The binder covers a mostly helical face of a DUF86 domain-containing protein from Cyanobacteriota. This surface has a nonpolar middle, acidic and basic side chains around it, and an aromatic loop along one edge. The binder is an 85-residue minibinder that meets it mainly with helices 2 and 3. Plausible as they may look, all structures and binding effects here are computed, not measured.

Target sequence: MPDPNLTLQLLMQIDEAMQRIHWRFENIQTPEDFTRDRSGLDRLDAIAMMLIALGETIKRLDTHLGNRLSDLYPEIDWTAIKGIRNVLAHNYFSIDPEEVYKICSTDLQALANTLTQLRSQF

Starting binder: ESARREIRRLLRIVSRVEFLELVGTAPGASRRVRHMFLALFLRVADDDDDDDDDDDDDDDVDFDDDDYADVRALFAALARALAQQ

Predicted complex (target, then binder):
């Protein structure tokens, strides 16, 4: 039986990571904005680190819930989200700004909506 | 002290998200140093099968003297940042 206090704690951590990503992505209009100057590179590095934290914390959440996220919310590709952790961590020397841009611009909103639904049940 | 033990100590104080935020934004830390911290963090994270604290099973990661000095400098920077929270 999953402990609801740990569930809410993990969801709060996930939400914090997503807010930090959103905050840093706000002024990024193209993938080249990440590499144009040092400020963009700093944003890229911080966003990549938060994406790794997001994947790690979602992995912990799913394990805590008995690996049922894909059954409960099949519209989200949870394997891909957890895989972000390994891809970015392995390639942190050479982060692909186009891949990070795509994740931030297209993939995170559906996740945020789903996590809001999950949080409302606790 | 081993690097893994120090990471476990810090993770008792802050969440994994806050730890990685500090690693990713630490002033003066190179991408190489951040990558070394990330690798150490992931080894600690992969060792935790049930969120239990494994202080009795410390495995030291062997770095050369230059790597160890860089890791210790980043730990000192992280400890200062945490003290200001």
């Amino acid at each position: 039986m999953p402990d609801p206090n740990l569930t809410l704690q993990l969801l709060m951590q996930i939400d914090e990571a997503m807010q930090r990503i959103h905050w840093r992505f706000e002024n990024i209009q193209t993938p080249e904005d990440f590499t144009r100057d040092r400020s963009g590179l700093d944003r890229l590095d911080a966003i990549a680190m938060m994406l790794i934290a997001l994947g790690e914390t979602i992995k912990r959440l799913d394990t805590h819930l008995g690996n049922r996220l894909s059954d409960l919310y099949p519209e989200i590709d949870w394997t891909a989200i957890k895989g972000i952790r390994n891809v970015l961590a392995h390639n942190y020397f050479s982060i692909d700004p186009e891949e990070v841009y795509k994740i931030c611009s297209t993939d995170l909103q559906a996740l945020a909506n789903t996590l809001t639904q999950l949080r409302s049940q606790f | 002290e081993s690097a893994r033990r120090e990471i476990r100590r810090l993770l008792r104080i802050v969440s994994r998200v806050e730890f990685l935020e500090l690693v990713g934004t630490a002033p003066g830390a190179s991408r190489r140093v951040r990558h070394m911290f990330l690798a150490l963090f992931l080894r600690v994270a992969d060792d935790d099968d049930d969120d239990d604290d494994d202080d009795d099973d410390d495995d030291d990661v062997d770095f050369d003297d230059d790597d160890y000095a860089d890791v210790r400098a980043l730990f000192a920077a992280l400890a200062r940042a945490l003290a200001q929270q």

Every mutation is in the binder, and each mutant is made from, and compared with, the running best.

## Mutant 1

R31K, L42R and D51A come first. R31 forms a salt bridge with target D45 and a hydrogen bond to the target backbone at F93, L42 lies against target R85, and D51 has no steady contact. The set is predicted to be harmful, and no reliable pose emerges. Lysine may not reproduce both of arginine's bonds, or R42 may repel target R85.

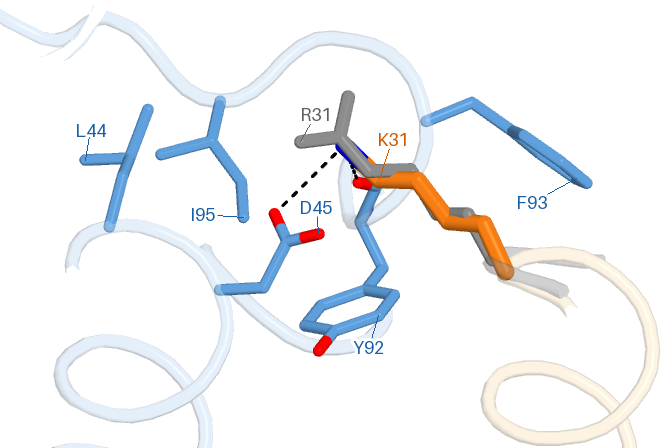
R31K near target D45, Y92 and F93, with the old side chain gray, the new one orange and target residues blue. Only one of the repeated predictions is pictured each time, with dashes for its possible hydrogen bonds; the text counts only contacts that most of the models share.

## Mutant 2

R16K, L20V and R31E alter an arginine that pairs with target E56 close to target R60, a leucine resting on target M49 and A53, and the partner of target D45. Together they are predicted to be very harmful. The binder cannot be placed with confidence, perhaps because E31 would bring a negative charge up to target D45.

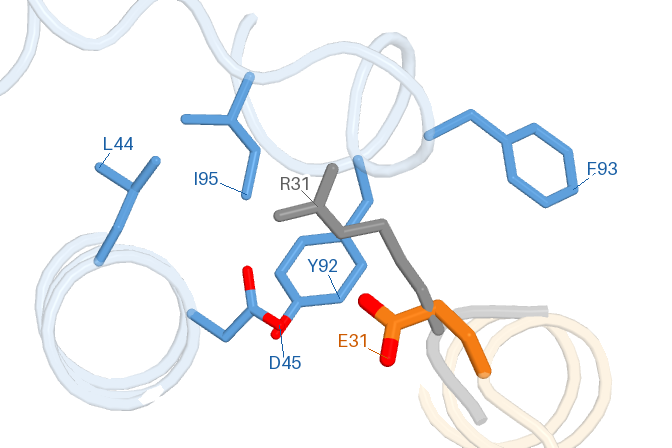
R31E, overlaid on the earlier design's pose, near target D45, Y92 and F93.

## Mutant 3

L20F enlarges the residue on target M49 and A53, F41Y adds a hydroxyl to the ring against target E56, and D51S changes a loop residue without steady contacts. The mutant is predicted to be harmless but no improvement, so the starting design stays. F20 also reaches target I52, and Y41 hydrogen-bonds to target E56. Losses elsewhere, including binder R16's salt bridge to E56, may cancel these gains.

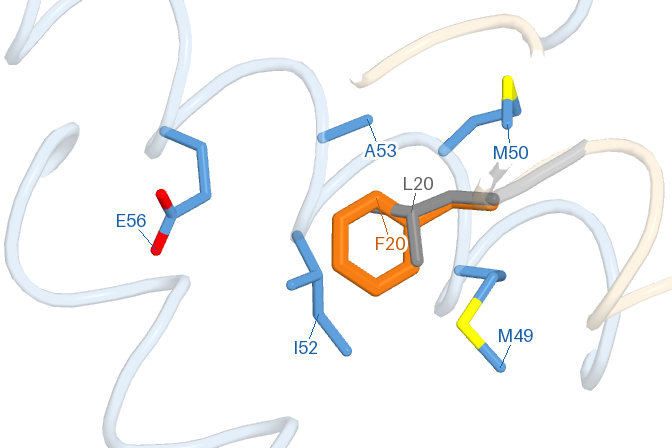
L20F among target M49, I52 and A53.

## Mutant 4

R16E, E21L and R34Q replace three charged residues, which pair respectively with target E56, with target R20 and R24, and with target D45. The predicted effect is severely harmful, leaving no dependable pose. Removing so many salt bridges at once is a likely cause, though no single mutation can be blamed.

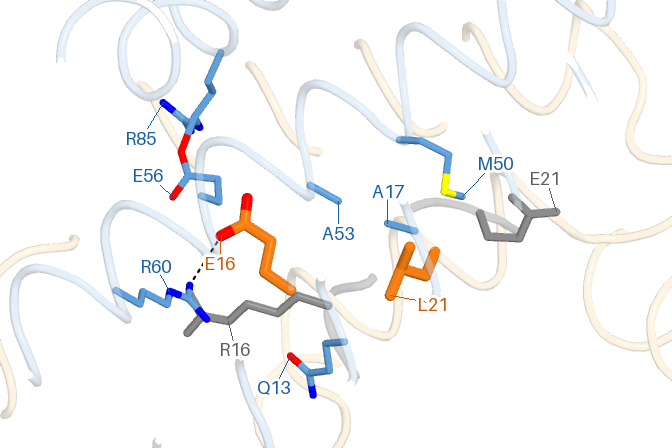
E21L and R16E, with target M50, E56 and R60.

## Mutant 5

R31H, L42Y and A45H all fall in helix 3. R31 pairs with target D45, L42 touches target R85, and binder A45 only grazes target E56 and R85. This combination is predicted to be harmful, and its placement is uncertain. Histidine is shorter than arginine and mostly neutral, so it probably cannot keep the salt bridge, while the other two rings may crowd target R85.

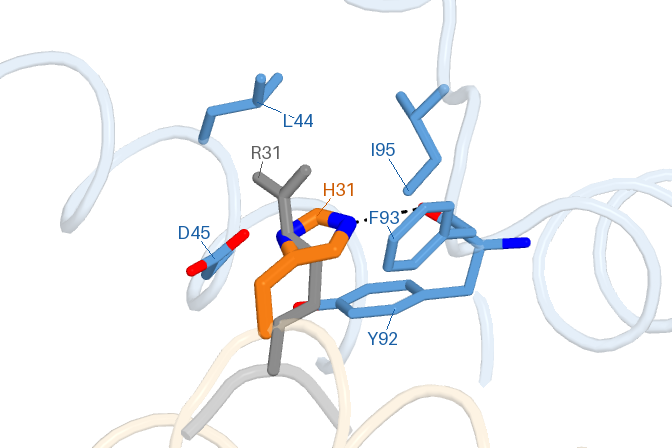
R31H beside target D45, Y92 and F93.

## Mutant 6

S15N, G24A and R32E change a residue on target Q13, a glycine just brushing target A46 and M49, and an arginine against target F93. The trio is predicted to be helpful and becomes the running best. N15 and E32 keep the same partners, while A24 now nestles against target A46 and M49. Its methyl group may fill a small nonpolar gap and steady the helix, though the credit is shared.

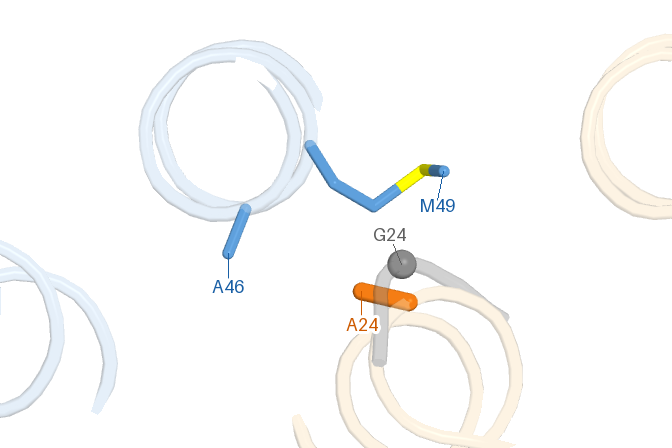
G24A next to target A46 and M49.

## Mutant 7

V14T and L78I involve residues with no lasting target contact, while H35W replaces a histidine lying on target Y92 and F93. Predicted to be very helpful, all three are carried forward. W35 contacts target I52, Y92 and I95 and hydrogen-bonds to Y92. The larger ring probably buries more of this hydrophobic edge, although indirect effects of T14 and I78 cannot be excluded.

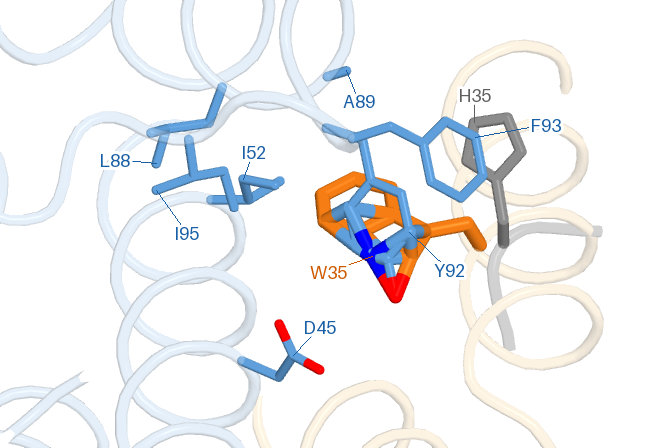
H35W among target I52, Y92, F93 and I95.

## Mutant 8

V17A, E18K and E21P all lie in helix 2. V17 sits on target Q13, A17 and A53, E18 pairs with target R20, and E21 with target R20 and R24. The result is predicted to be highly harmful, with no trustworthy pose. Both acids facing the arginines are gone, alanine offers less packing, and proline may distort the helix.

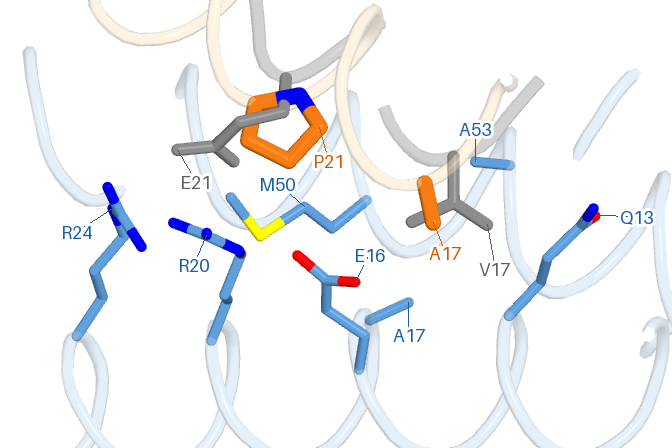
V17A and E21P, with target Q13, A17, R20 and R24.

## Mutant 9

E18S, L20A and R31G shorten three side chains. E18 pairs with target R20, L20 touches target A53, and R31 binds target D45 and the backbone of target Y92. These truncations are predicted to be very harmful. The model finds no convincing arrangement, plausibly because contacts are stripped from both helices at once.

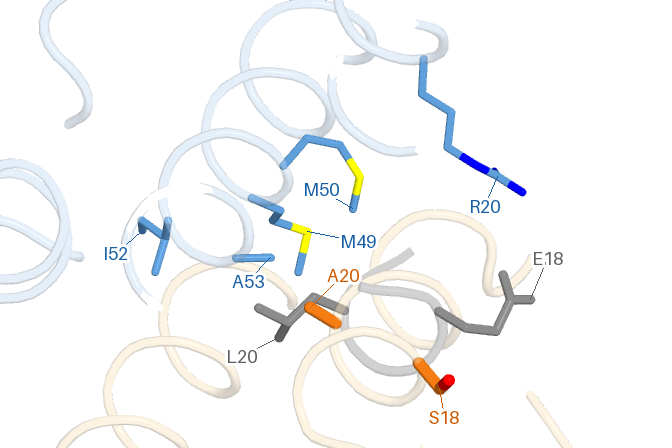
L20A and E18S, with target R20, M49 and A53.

## Mutant 10

E21P removes the partner of target R20 and R24, and D46E lengthens the acid paired with target R85. The pair is predicted to be strongly harmful, and the binding pose is unresolved. Proline loses the charge and a helical backbone hydrogen bond, but the longer acid at position 46 may also contribute.

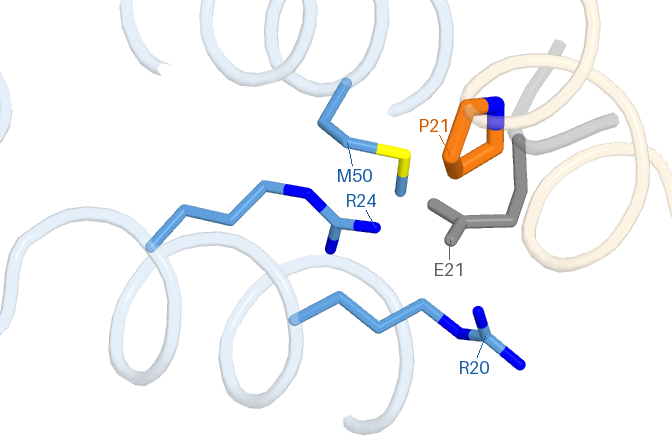
E21P facing target R20, R24 and M50.

## Mutant 11

R16F, W35L and L38V replace an arginine next to target R60, the tryptophan on target I52, Y92 and I95, and a leucine on target M49 and I52. The prediction is that they are very harmful. F16 lies against target E56 and R60, L35 touches target Y92, F93 and I95, and V38 keeps only target M49. Both smaller side chains lose target I52, which suggests an underfilled hydrophobic center.

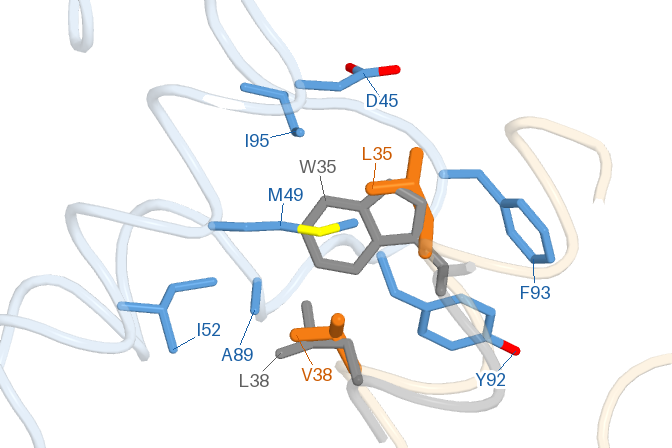
W35L and L38V near target M49, I52, Y92 and I95.

## Mutant 12

E21M and D46E change the acid paired with target R20 and R24 and the one paired with target R85. This mutant is predicted to be very harmful. E46 preserves its salt bridge, whereas M21 only leans on target R20 and M50, and binder E18 loses its bridge to R20 too. Leaving the target arginines unpaired is a likely cost, though the effect of D46E is not isolated.

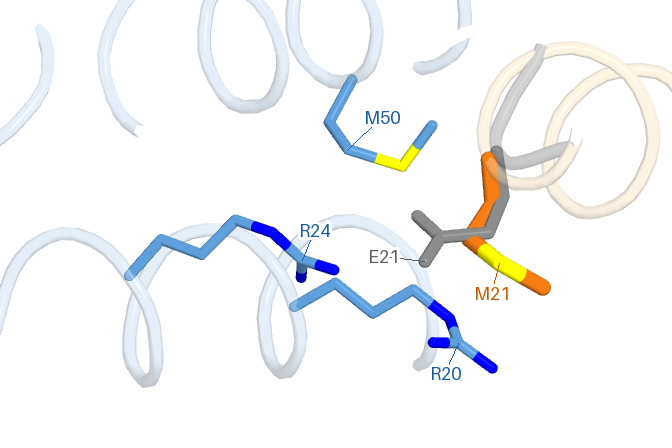
E21M beside target R20, R24 and M50.

## Mutant 13

V17I enlarges the residue on target Q13, A17 and A53, and E32K reverses the charge beside target F93. The two are predicted to be harmful. Both new residues keep the same partners, so the contacts do not explain the loss.

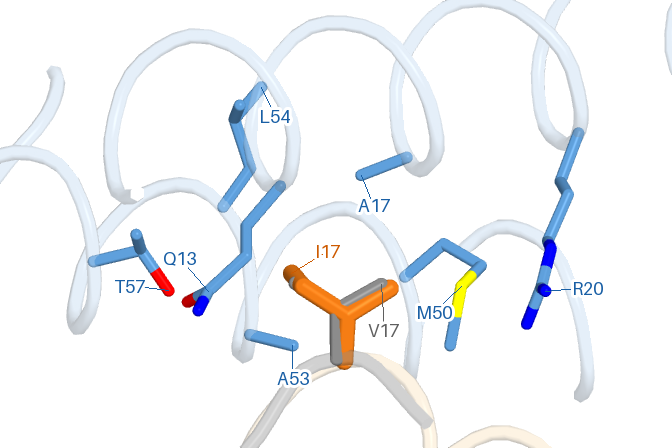
V17I among target Q13, A17 and A53.

## Mutant 14

R16D replaces an arginine lying against the like-charged target R60, and M36F changes a residue with no steady contact. The mutations are predicted to be helpful, giving a new running best. D16 forms a salt bridge with target R60, while F36 still makes no steady contact. Turning repulsion into attraction is the likely benefit. The similar R16E in mutant 4 came with two other lost charges, which may have masked any gain.

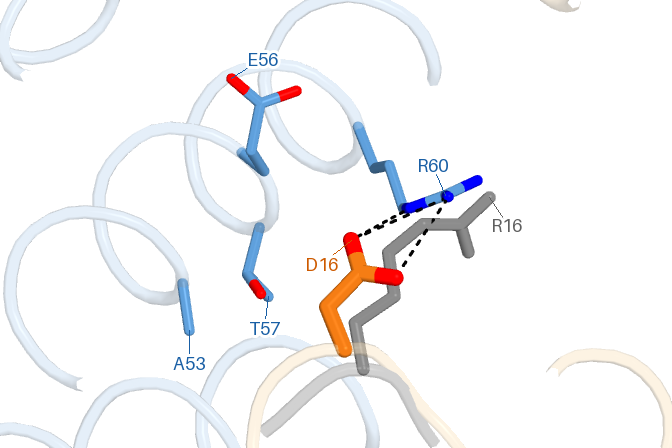
R16D near target E56, T57 and R60.

## Mutant 15

E21S, W35Q and A39I come next. E21 bridges target R20 and R24, W35 now rests on target A89, F93 and I95, and A39 has no regular partner. The set is predicted to be severely harmful. S21 hydrogen-bonds to target R20 and touches target M50 but forms no salt bridges, Q35 touches only target Y92 and F93, and I39 gains nothing. Neutral polar groups seem poor substitutes for the acid and the large ring.

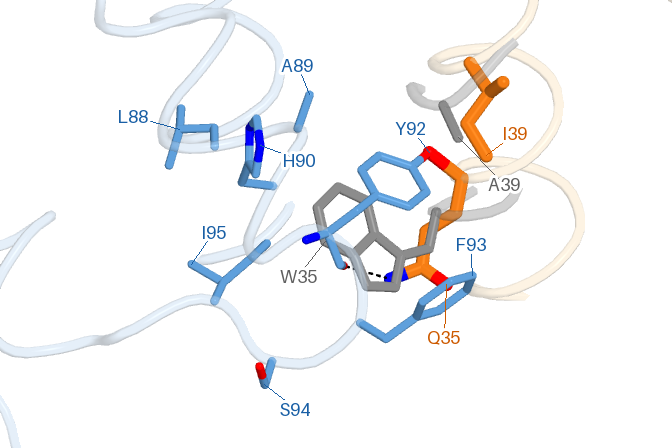
W35Q and A39I by target A89, Y92, F93 and I95.

## Mutant 16

E21L removes the acid facing target R20 and R24, and A39R lengthens a residue without steady contacts. The combination is predicted to be harmful. L21 lies against target R20 and M50, and R39 reaches target Y92. That packing apparently does not repay the lost salt bridges, which include binder E18's to target R20.

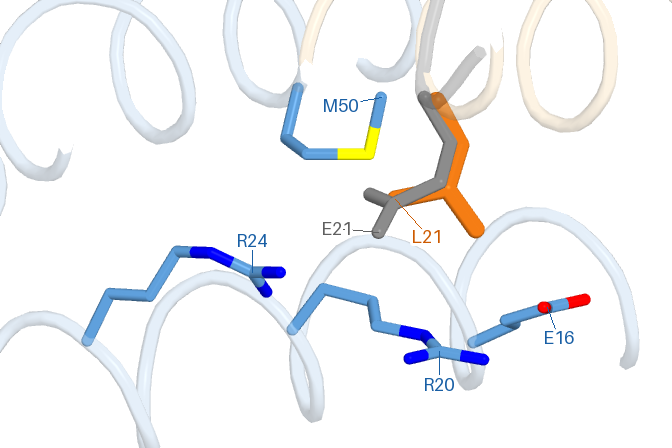
E21L with target R20, R24 and M50.

## Mutant 17

D62G and D65E change two loop aspartates, neither in steady contact with the target. They are predicted to be harmful. The new residues stay clear of the target too, and binder W35 even gains target Y92, so the contacts offer no explanation.

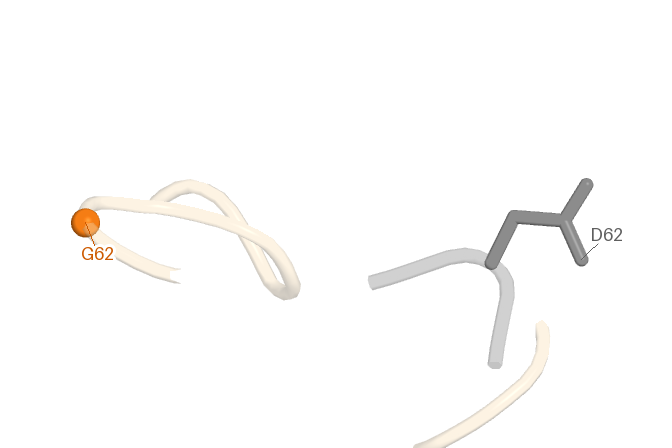
D62G, with the old binder overlaid on the new pose and no target residue close enough to draw.

## What this target wants

The overall best is mutant 14, which carries V14T, S15N, R16D, G24A, R32E, H35W, M36F and L78I. It is predicted to bind far better than the starting design, with a confidently modelled interface.

Final binder: ESARREIRRLLRITNDVEFLELVATAPGASREVRWFFLALFLRVADDDDDDDDDDDDDDDVDFDDDDYADVRALFAAIARALAQQ

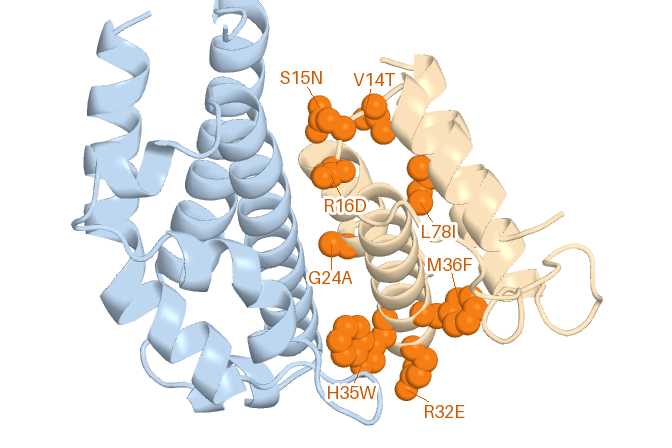
The final complex, with the target pale blue, the binder pale orange and side chains that differ from the start as orange spheres.

The predictions favor a hydrophobic center ringed by complementary charges. In the center, binder V17, L20, V23, A24 and L38 cover target A17, A46, M49, M50, I52 and A53. Alanine appears to suit position 24, and a large aromatic at position 35 suits the target loop bearing A89, F93 and I95.

Around the rim, the predictions favor binder acids at 16 for target R60, at 18 and 21 for target R20 and R24, and at 46 for target R85. Binder arginines at 31 and 34 serve target D45 and D42.

Every mutant replacing E21 or R31 is predicted to lose ground, as are those shrinking W35 or L38, although each also carries other mutations. The predictions therefore argue against trading these salt bridges for nonpolar contacts, thinning the hydrophobic center, placing like charges face to face, or putting proline in helix 2.